Researcher: The target is a bacterial restriction system protein with an Mrr-like N-terminal domain, possibly only part of the full chain: MTRYDLPDILYKAIKDMGGQTNIIDVCKYVWEKYKTDLQHSGDLFYSWQYDIRWAATELRKSGRMKAAEISPRGIWEIV

The starting binder is a nanobody: QVQLVESGGGLVQPRGSLRLSCAASGFTDYILIMSWYRQAPGKEREMVSTIMIIPKVTNYSDSVKGRFTISRDNAKNTVYLHMNSLKPEDTAVYYCNAVDEDEDPWGQGTQVTVSS

Co-folded model of the target and the binder:
Amino acid sequence: MTRYDLPDILYKAIKDMGGQTNIIDVCKYVWEKYKTDLQHSGDLFYSWQYDIRWAATELRKSGRMKAAEISPRGIWEIV
Amino acid sequence: QVQLVESGGGLVQPRGSLRLSCAASGFTDYILIMSWYRQAPGKEREMVSTIMIIPKVTNYSDSVKGRFTISRDNAKNTVYLHMNSLKPEDTAVYYCNAVDEDEDPWGQGTQVTVSS
């Protein structure tokens, strides 16, 4: 797994949680579902939560996730 | 807006010990990672230790592994760096860093000086 897998993983995580959630619950979901893959991904094991923020930026650029200023503080929402 | 305040720095003799503290305040509900960095005169700021909260994972630079321990008090949003077997090479300003959903705030730093 690489950082470039994370945008689609993030999108699906938010969708599975009803289309909106907070970053803590996203990280719990991603860990529970992908922990074996993360444990075998080298440096990504230590950086993936930084990379999840980058993934949110990528989803916003592509119009798949709402802009930060539209969503409440700490809440991530898909379009 | 998370504010970070470091404390516990000082002057210590070689092979001595110190405990640094970093207290986070403000809107702390979404902190994912807390870290210690250091910067010696004329050098770049370097990672010393990190603690990821979910899952709970610690990491250390090779230069401090086995001598330093990072820990976190969840109830107080406080992170500690327990520094043992200190060397003159550990002399630096130590900075706390936090990572939340969109910001990477830094503390102002605390000086650690290990006498030669």

Where do they meet?

Modeller: Numbering each chain sequentially, CDR1 lies against target Ile23 and Gly74, CDR2 covers a helical patch including target Trp31, Phe45, Tyr46 and Gln49, and the acidic CDR3 faces target Arg53 and Arg73. All structures and binding effects here are predictions, not experimental findings.

Researcher: What does F27W+M52T+P55L+V99D do to the nanobody?

Modeller: It is strongly disfavored by the calculation. The original side chains, spread over all three loops, touch target Arg73, Tyr46, Trp31 and Tyr50, among others. The variant has no reliable placement, and no single mutation can be blamed.

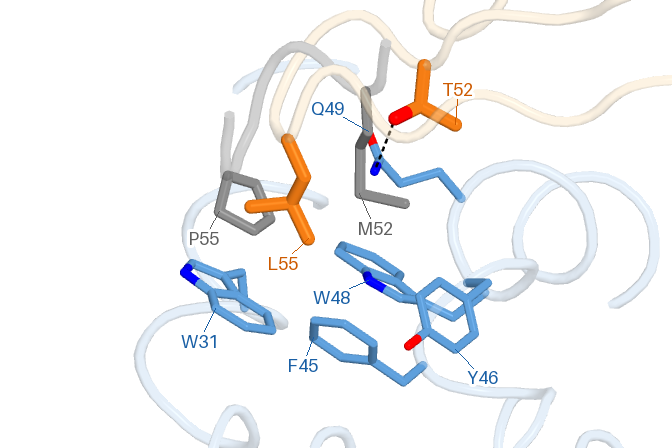
M52T and P55L near target Trp31, Tyr46 and Gln49, with old side chains gray, new ones orange and target residues blue. Each close-up shows one of several predicted models, with close polar atoms joined by dashes; some don't hold up in repeat predictions, and the text doesn't count them.

Researcher: And Y30S+M52Q?

Modeller: The predicted effect is strongly negative. In CDR2, Gln52 adds hydrogen bonds to target Phe45, Tyr46 and Gln49 but loses methionine's packing against Trp48. In CDR1, little Ser30 gives up tyrosine's packing against target Asn22, Ile23 and Gly74. Either loss could matter.

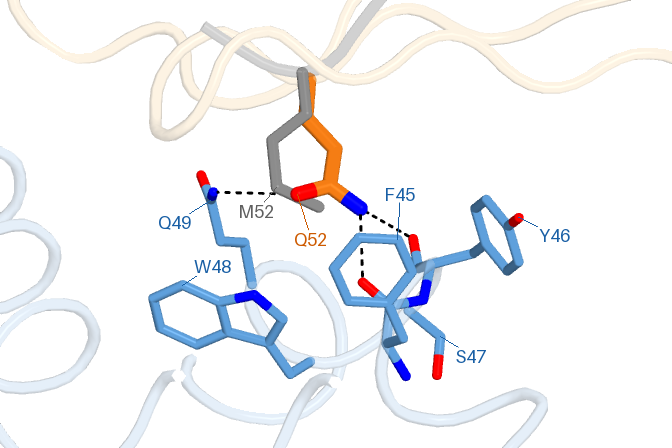
M52Q beside target Phe45, Tyr46 and Gln49.

Researcher: What about Y30K+D102K?

Modeller: It is predicted to bind much worse, with no dependable pose. The aromatic ring at binder position 30 goes, and CDR3 gains a positive charge near target Arg53, which might repel it.

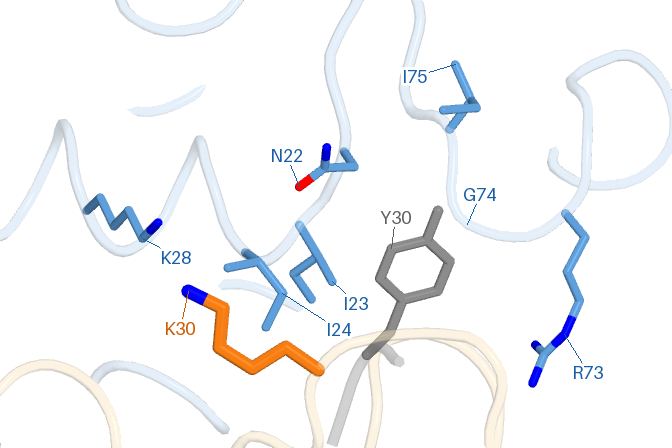
Y30K, overlaid on the earlier pose, near target Asn22, Ile23 and Gly74.

Researcher: How does S35Y+E103I fare?

Modeller: Binding is far less likely, by the model. Binder Ser35 and Glu103 only graze target Tyr50 and Arg53, respectively, and the variant's placement is uncertain, so the contacts leave this unexplained.

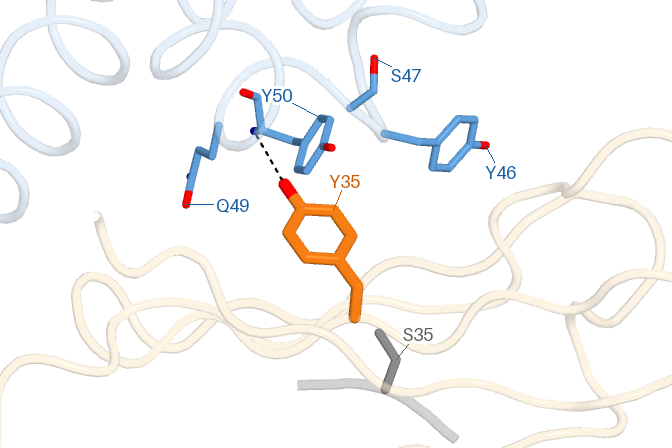
S35Y near target Gln49 and Tyr50.

Researcher: And I54F+E103L?

Modeller: The predicted effect is about neutral. In CDR2, Phe54 keeps the backbone hydrogen bond to target Gln49 and extends its packing from target Lys28 to Trp31. Binder Leu103 stays peripheral, while Phe27 leaves target Arg73. The starting design remains the running best.

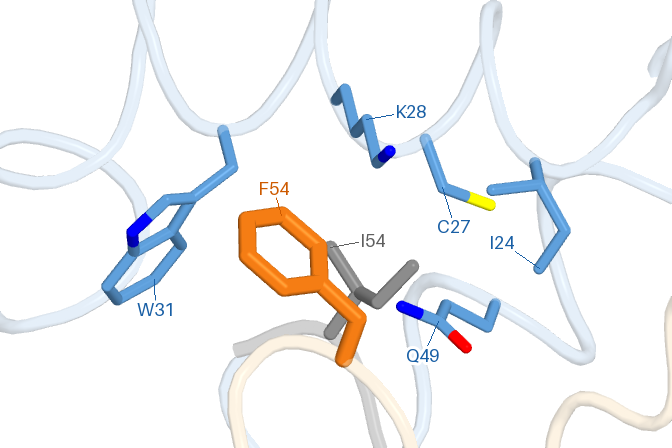
I54F beside target Lys28, Trp31 and Gln49.

Researcher: What happens with I54V+E101L?

Modeller: The calculation strongly disfavors it. Binder Val54 preserves isoleucine's contacts. Leu101 in CDR3 still fits against target Ile23 and Gly74 and reaches Trp76, but cannot form glutamate's salt bridge to target Arg73, the likelier problem.

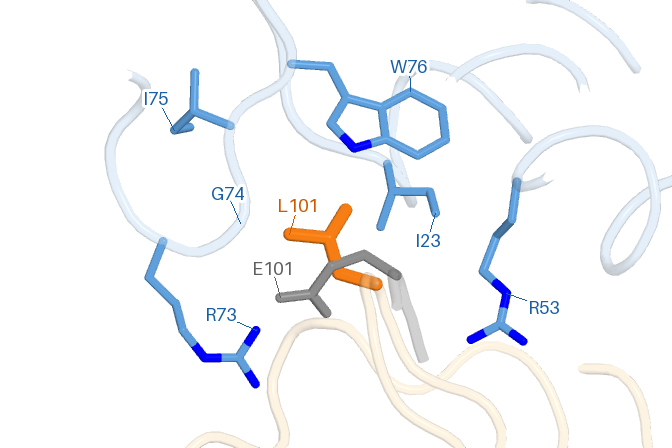
E101L among target Ile23, Arg73, Gly74 and Trp76.

Researcher: What about V57K+V99K?

Modeller: Predicted binding is much worse, and no pose is trustworthy. Binder Val57 rests on target Phe45 and Tyr46, and Val99 on target Tyr50 and Arg53. Long, charged lysines probably suit these largely aromatic surfaces poorly, especially beside an arginine.

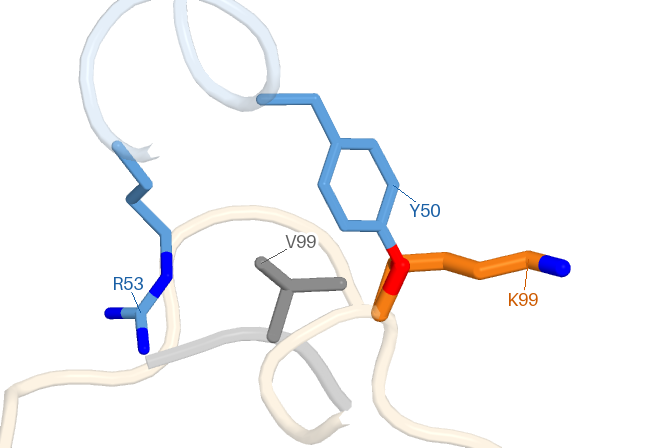
V99K near target Tyr50 and Arg53.

Researcher: And L32I+I54V?

Modeller: This is predicted to bind better and becomes the running best. In CDR1, Ile32 holds target Ile23 and trades Cys27 for Gln49, perhaps a better fit for its branching. Binder Val54 again keeps its contacts, which points further to E101L as the weakness in I54V+E101L.

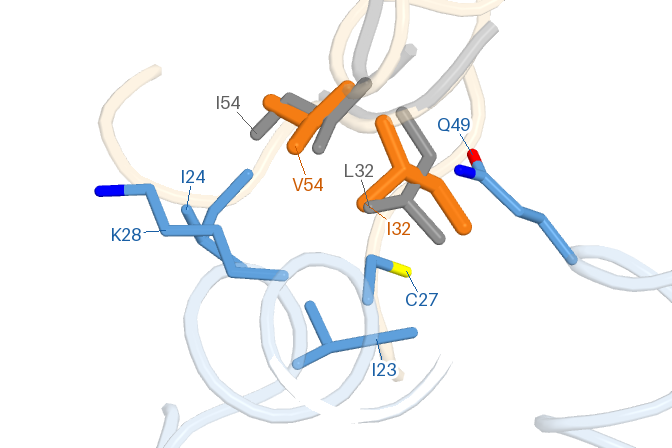
L32I and I54V near target Ile23, Cys27, Lys28 and Gln49.

Researcher: From there, what does I32M+D102R+E103D+D104A do?

Modeller: The predicted effect is strongly negative, with no settled placement. Binder Asp102 hydrogen-bonds to target Arg53 through its backbone, and Asp104 forms a salt bridge with it. Removing both acids and adding an arginine plausibly works against this positive patch, though Met32 may contribute.

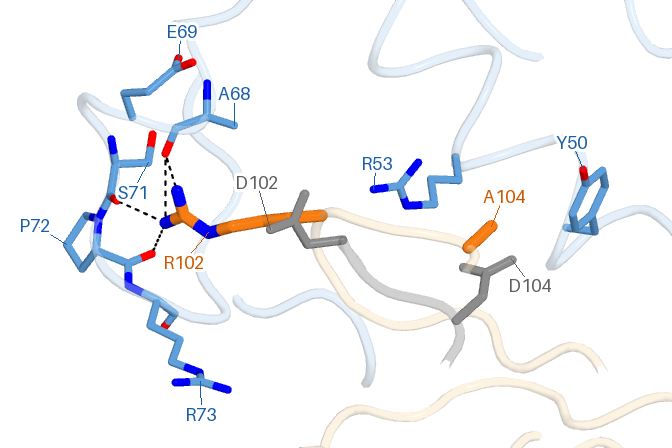
D102R and D104A near target Arg53 and Arg73.

Researcher: And D29S+Y30F+I31A+V54L?

Modeller: It is less likely to bind, by the model. Binder positions 29 and 31 have little target contact either way. Phe30 shifts from target Asn22 and Gly74 to Ile24, and Leu54 spreads onto target Ile24 and Cys27. Meanwhile binder Phe27, Ile32 and Met52 each lose a contact, so rearrangement may outweigh the added packing.

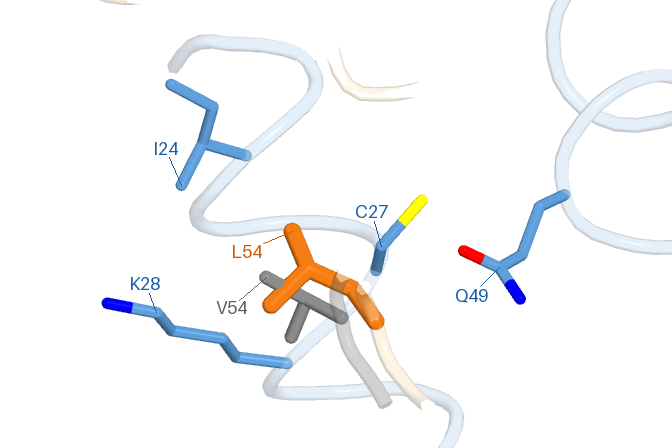
V54L beside target Ile24, Cys27 and Lys28.

Researcher: How about D29E+Y30F+I32L+I33M?

Modeller: This CDR1 variant is strongly disfavored by the calculation. Glu29 stays marginal, Phe30 covers target Asn22, Ile23 and Gly74, and Leu32 keeps isoleucine's partners. Met33 retains target Tyr50 but loses Gln49. Such small differences hardly explain so large a drop.

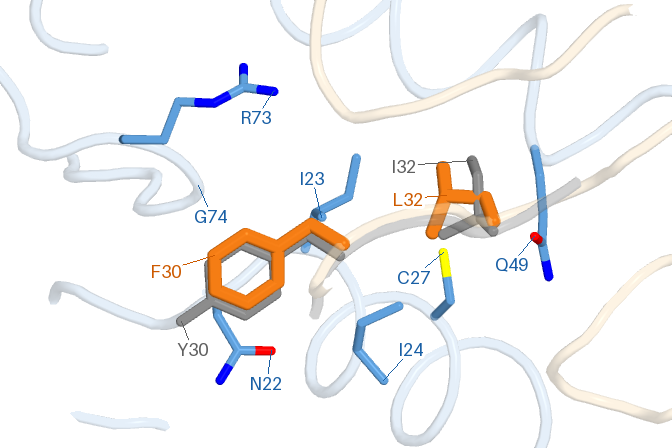
Y30F and I32L near target Asn22, Ile23, Gln49 and Gly74.

Researcher: What comes of V57I+D100V?

Modeller: It is predicted to bind worse. Binder Ile57 keeps target Phe45 but loses Tyr46, suggesting the larger side chain fits less well. Val100 preserves the hydrogen bond to target Arg53, which uses the binder's backbone. Elsewhere, binder Met52 loses target Trp48, and Glu101 its bond to target Gly74.

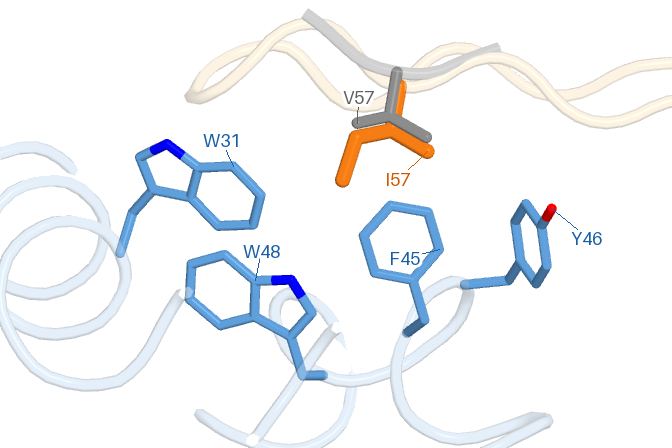
V57I beside target Phe45 and Tyr46.

Researcher: And Y30K+I31S+V54I+D104S?

Modeller: The model makes binding far less likely. Binder Ile54 gains packing on target Ile24 and Cys27, but Lys30 abandons target Asn22 and Gly74, Ser31 makes no lasting contact, and short Ser104 loses the salt bridge to target Arg53. The losses at 30 and 104 are plausible causes.

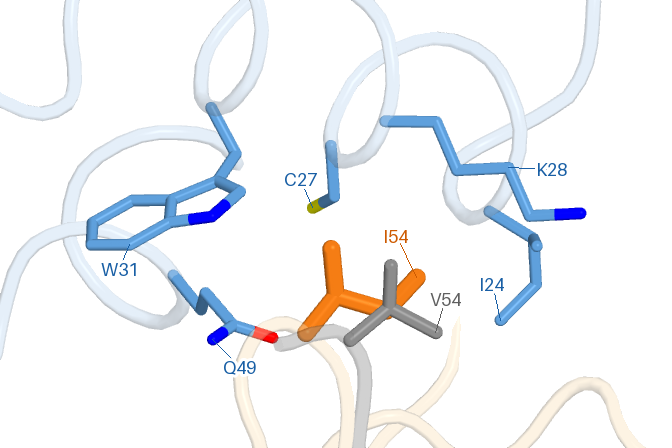
V54I near target Ile24, Cys27 and Lys28.

Researcher: What about I32L+M52Q?

Modeller: The predicted effect is strongly negative. Binder Leu32 keeps target Ile23 and Gln49. Gln52 hydrogen-bonds to target Gln49 and the Phe45 backbone, but gives up all of methionine's packing, perhaps too little return for placing a polar group among aromatic rings.

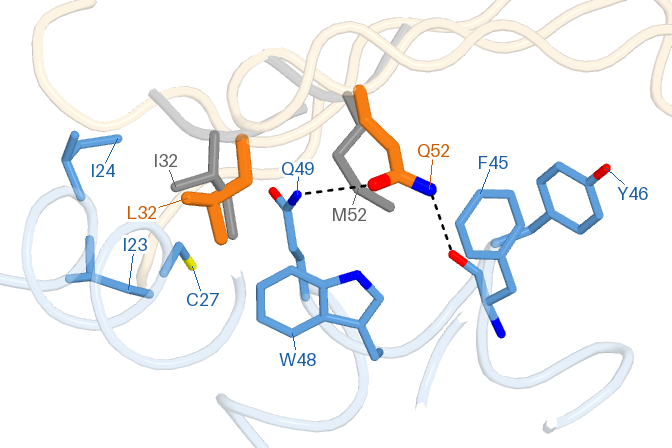
M52Q and I32L near target Ile23, Phe45, Tyr46 and Gln49.

Researcher: And F27Y+P55R+N59T+D102T?

Modeller: It is heavily disfavored by the calculation and has no convincing pose. The original binder residues touch target Arg73, Trp31, Tyr46 and Arg53, respectively. A long arginine replacing proline could disturb CDR2, but the four effects cannot be separated.

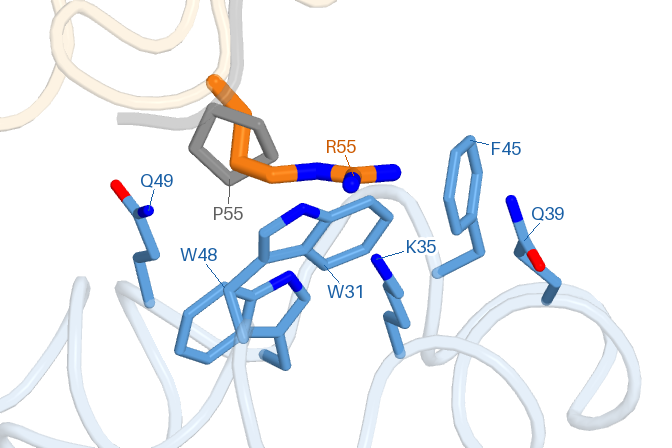
P55R, overlaid on the earlier pose, near target Trp31 and Lys35.

Researcher: How does I32L+M52Q+P55G+D100V fare?

Modeller: It is favored by the calculation and becomes the running best. Binder Gln52 now hydrogen-bonds to the backbone of target Phe45, Tyr46, Trp48 and Gln49, while packing against Tyr46 and Gln49. Gly55 nearly leaves target Trp31, but Val54 takes up that contact. Leu32 trades target Gln49 for Arg53, and Val100 keeps its backbone bond. Since I32L+M52Q alone is disfavored, P55G, D100V or both make the difference. Glycine's flexibility may let CDR2 seat the glutamine properly.

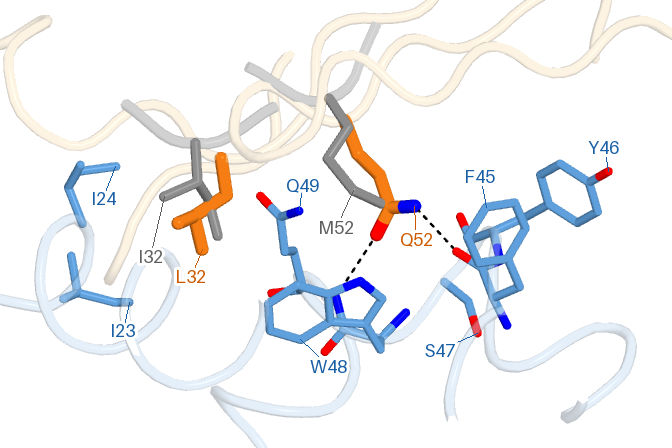
M52Q and I32L near target Ile23, Phe45, Tyr46, Trp48 and Gln49.

Researcher: What does I53T+D104Q do on that background?

Modeller: It is predicted to bind better and takes over as the running best. Where binder Ile53 only brushes target Gln49, Thr53 forms a backbone hydrogen bond. Gln104 replaces the salt bridge to target Arg53 with a hydrogen bond, so a charge seems unnecessary there. Binder Glu101 also gains a salt bridge to target Arg60. Neither mutation can be credited alone.

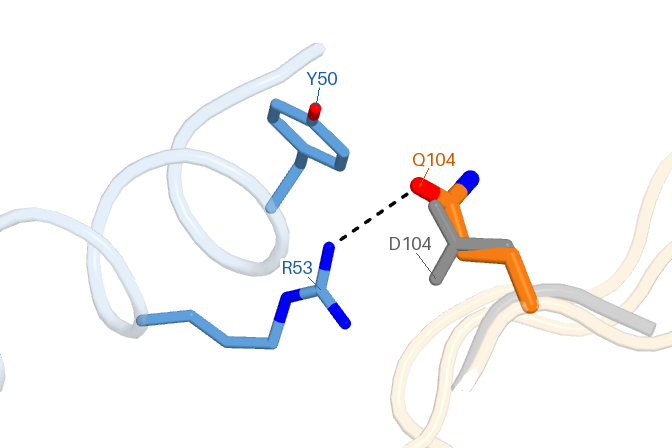
D104Q beside target Tyr50 and Arg53.

Researcher: And I33V+T53V+G55P+E101Y?

Modeller: Binding becomes far less likely, by the model, and the placement is unreliable. Binder position 33 shrinks against target Gln49 and Tyr50, position 53 loses its hydroxyl, and rigid proline returns at 55. Tyr101 replaces a glutamate bonded to target Arg60, Gly74 and Trp76. Any of these could contribute.

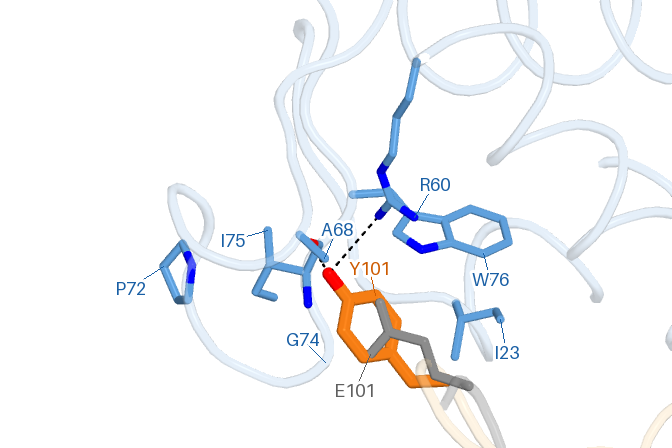
E101Y near target Arg60, Gly74 and Trp76.

Researcher: Which design is best overall?

Modeller: The one carrying M52Q+I53T+I54V+P55G+D100V+D104Q, with position 32 back to leucine. It is predicted to bind far better than the start, with a confidently modelled interface: QVQLVESGGGLVQPRGSLRLSCAASGFTDYILIMSWYRQAPGKEREMVSTIQTVGKVTNYSDSVKGRFTISRDNAKNTVYLHMNSLKPEDTAVYYCNAVVEDEQPWGQGTQVTVSS

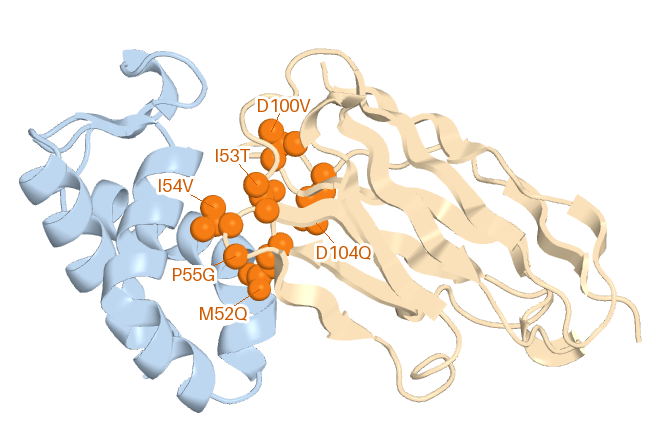
The final complex, with the target pale blue, the binder pale orange and side chains that differ from the start as orange spheres.

Researcher: So what does this target want from a binder?

Modeller: In CDR1, the predictions favor Tyr30 against target Asn22 and Gly74, with hydrophobic residues at 32 and 33 covering target Ile23 and Tyr50. In CDR2, they favor Gln52 bonding to the target backbone around Phase45 to Gln49, but only in the company of Gly55 and Val100. Binder Thr53 and Val54 add backbone bonds to target Gln49, and compact valines at 54, 57 and 99 cover the surfaces around target Trp31, Tyr46 and Tyr50.

In CDR3, they favor Glu101 toward target Arg60, acids at 102 and 103 toward target Arg73, and a hydrogen-bonding side chain at 104 that reaches target Arg53. Judging from combined mutations, they disfavor replacing Tyr30 or Glu101, shortening residue 104, and putting positive charges near the target's arginines.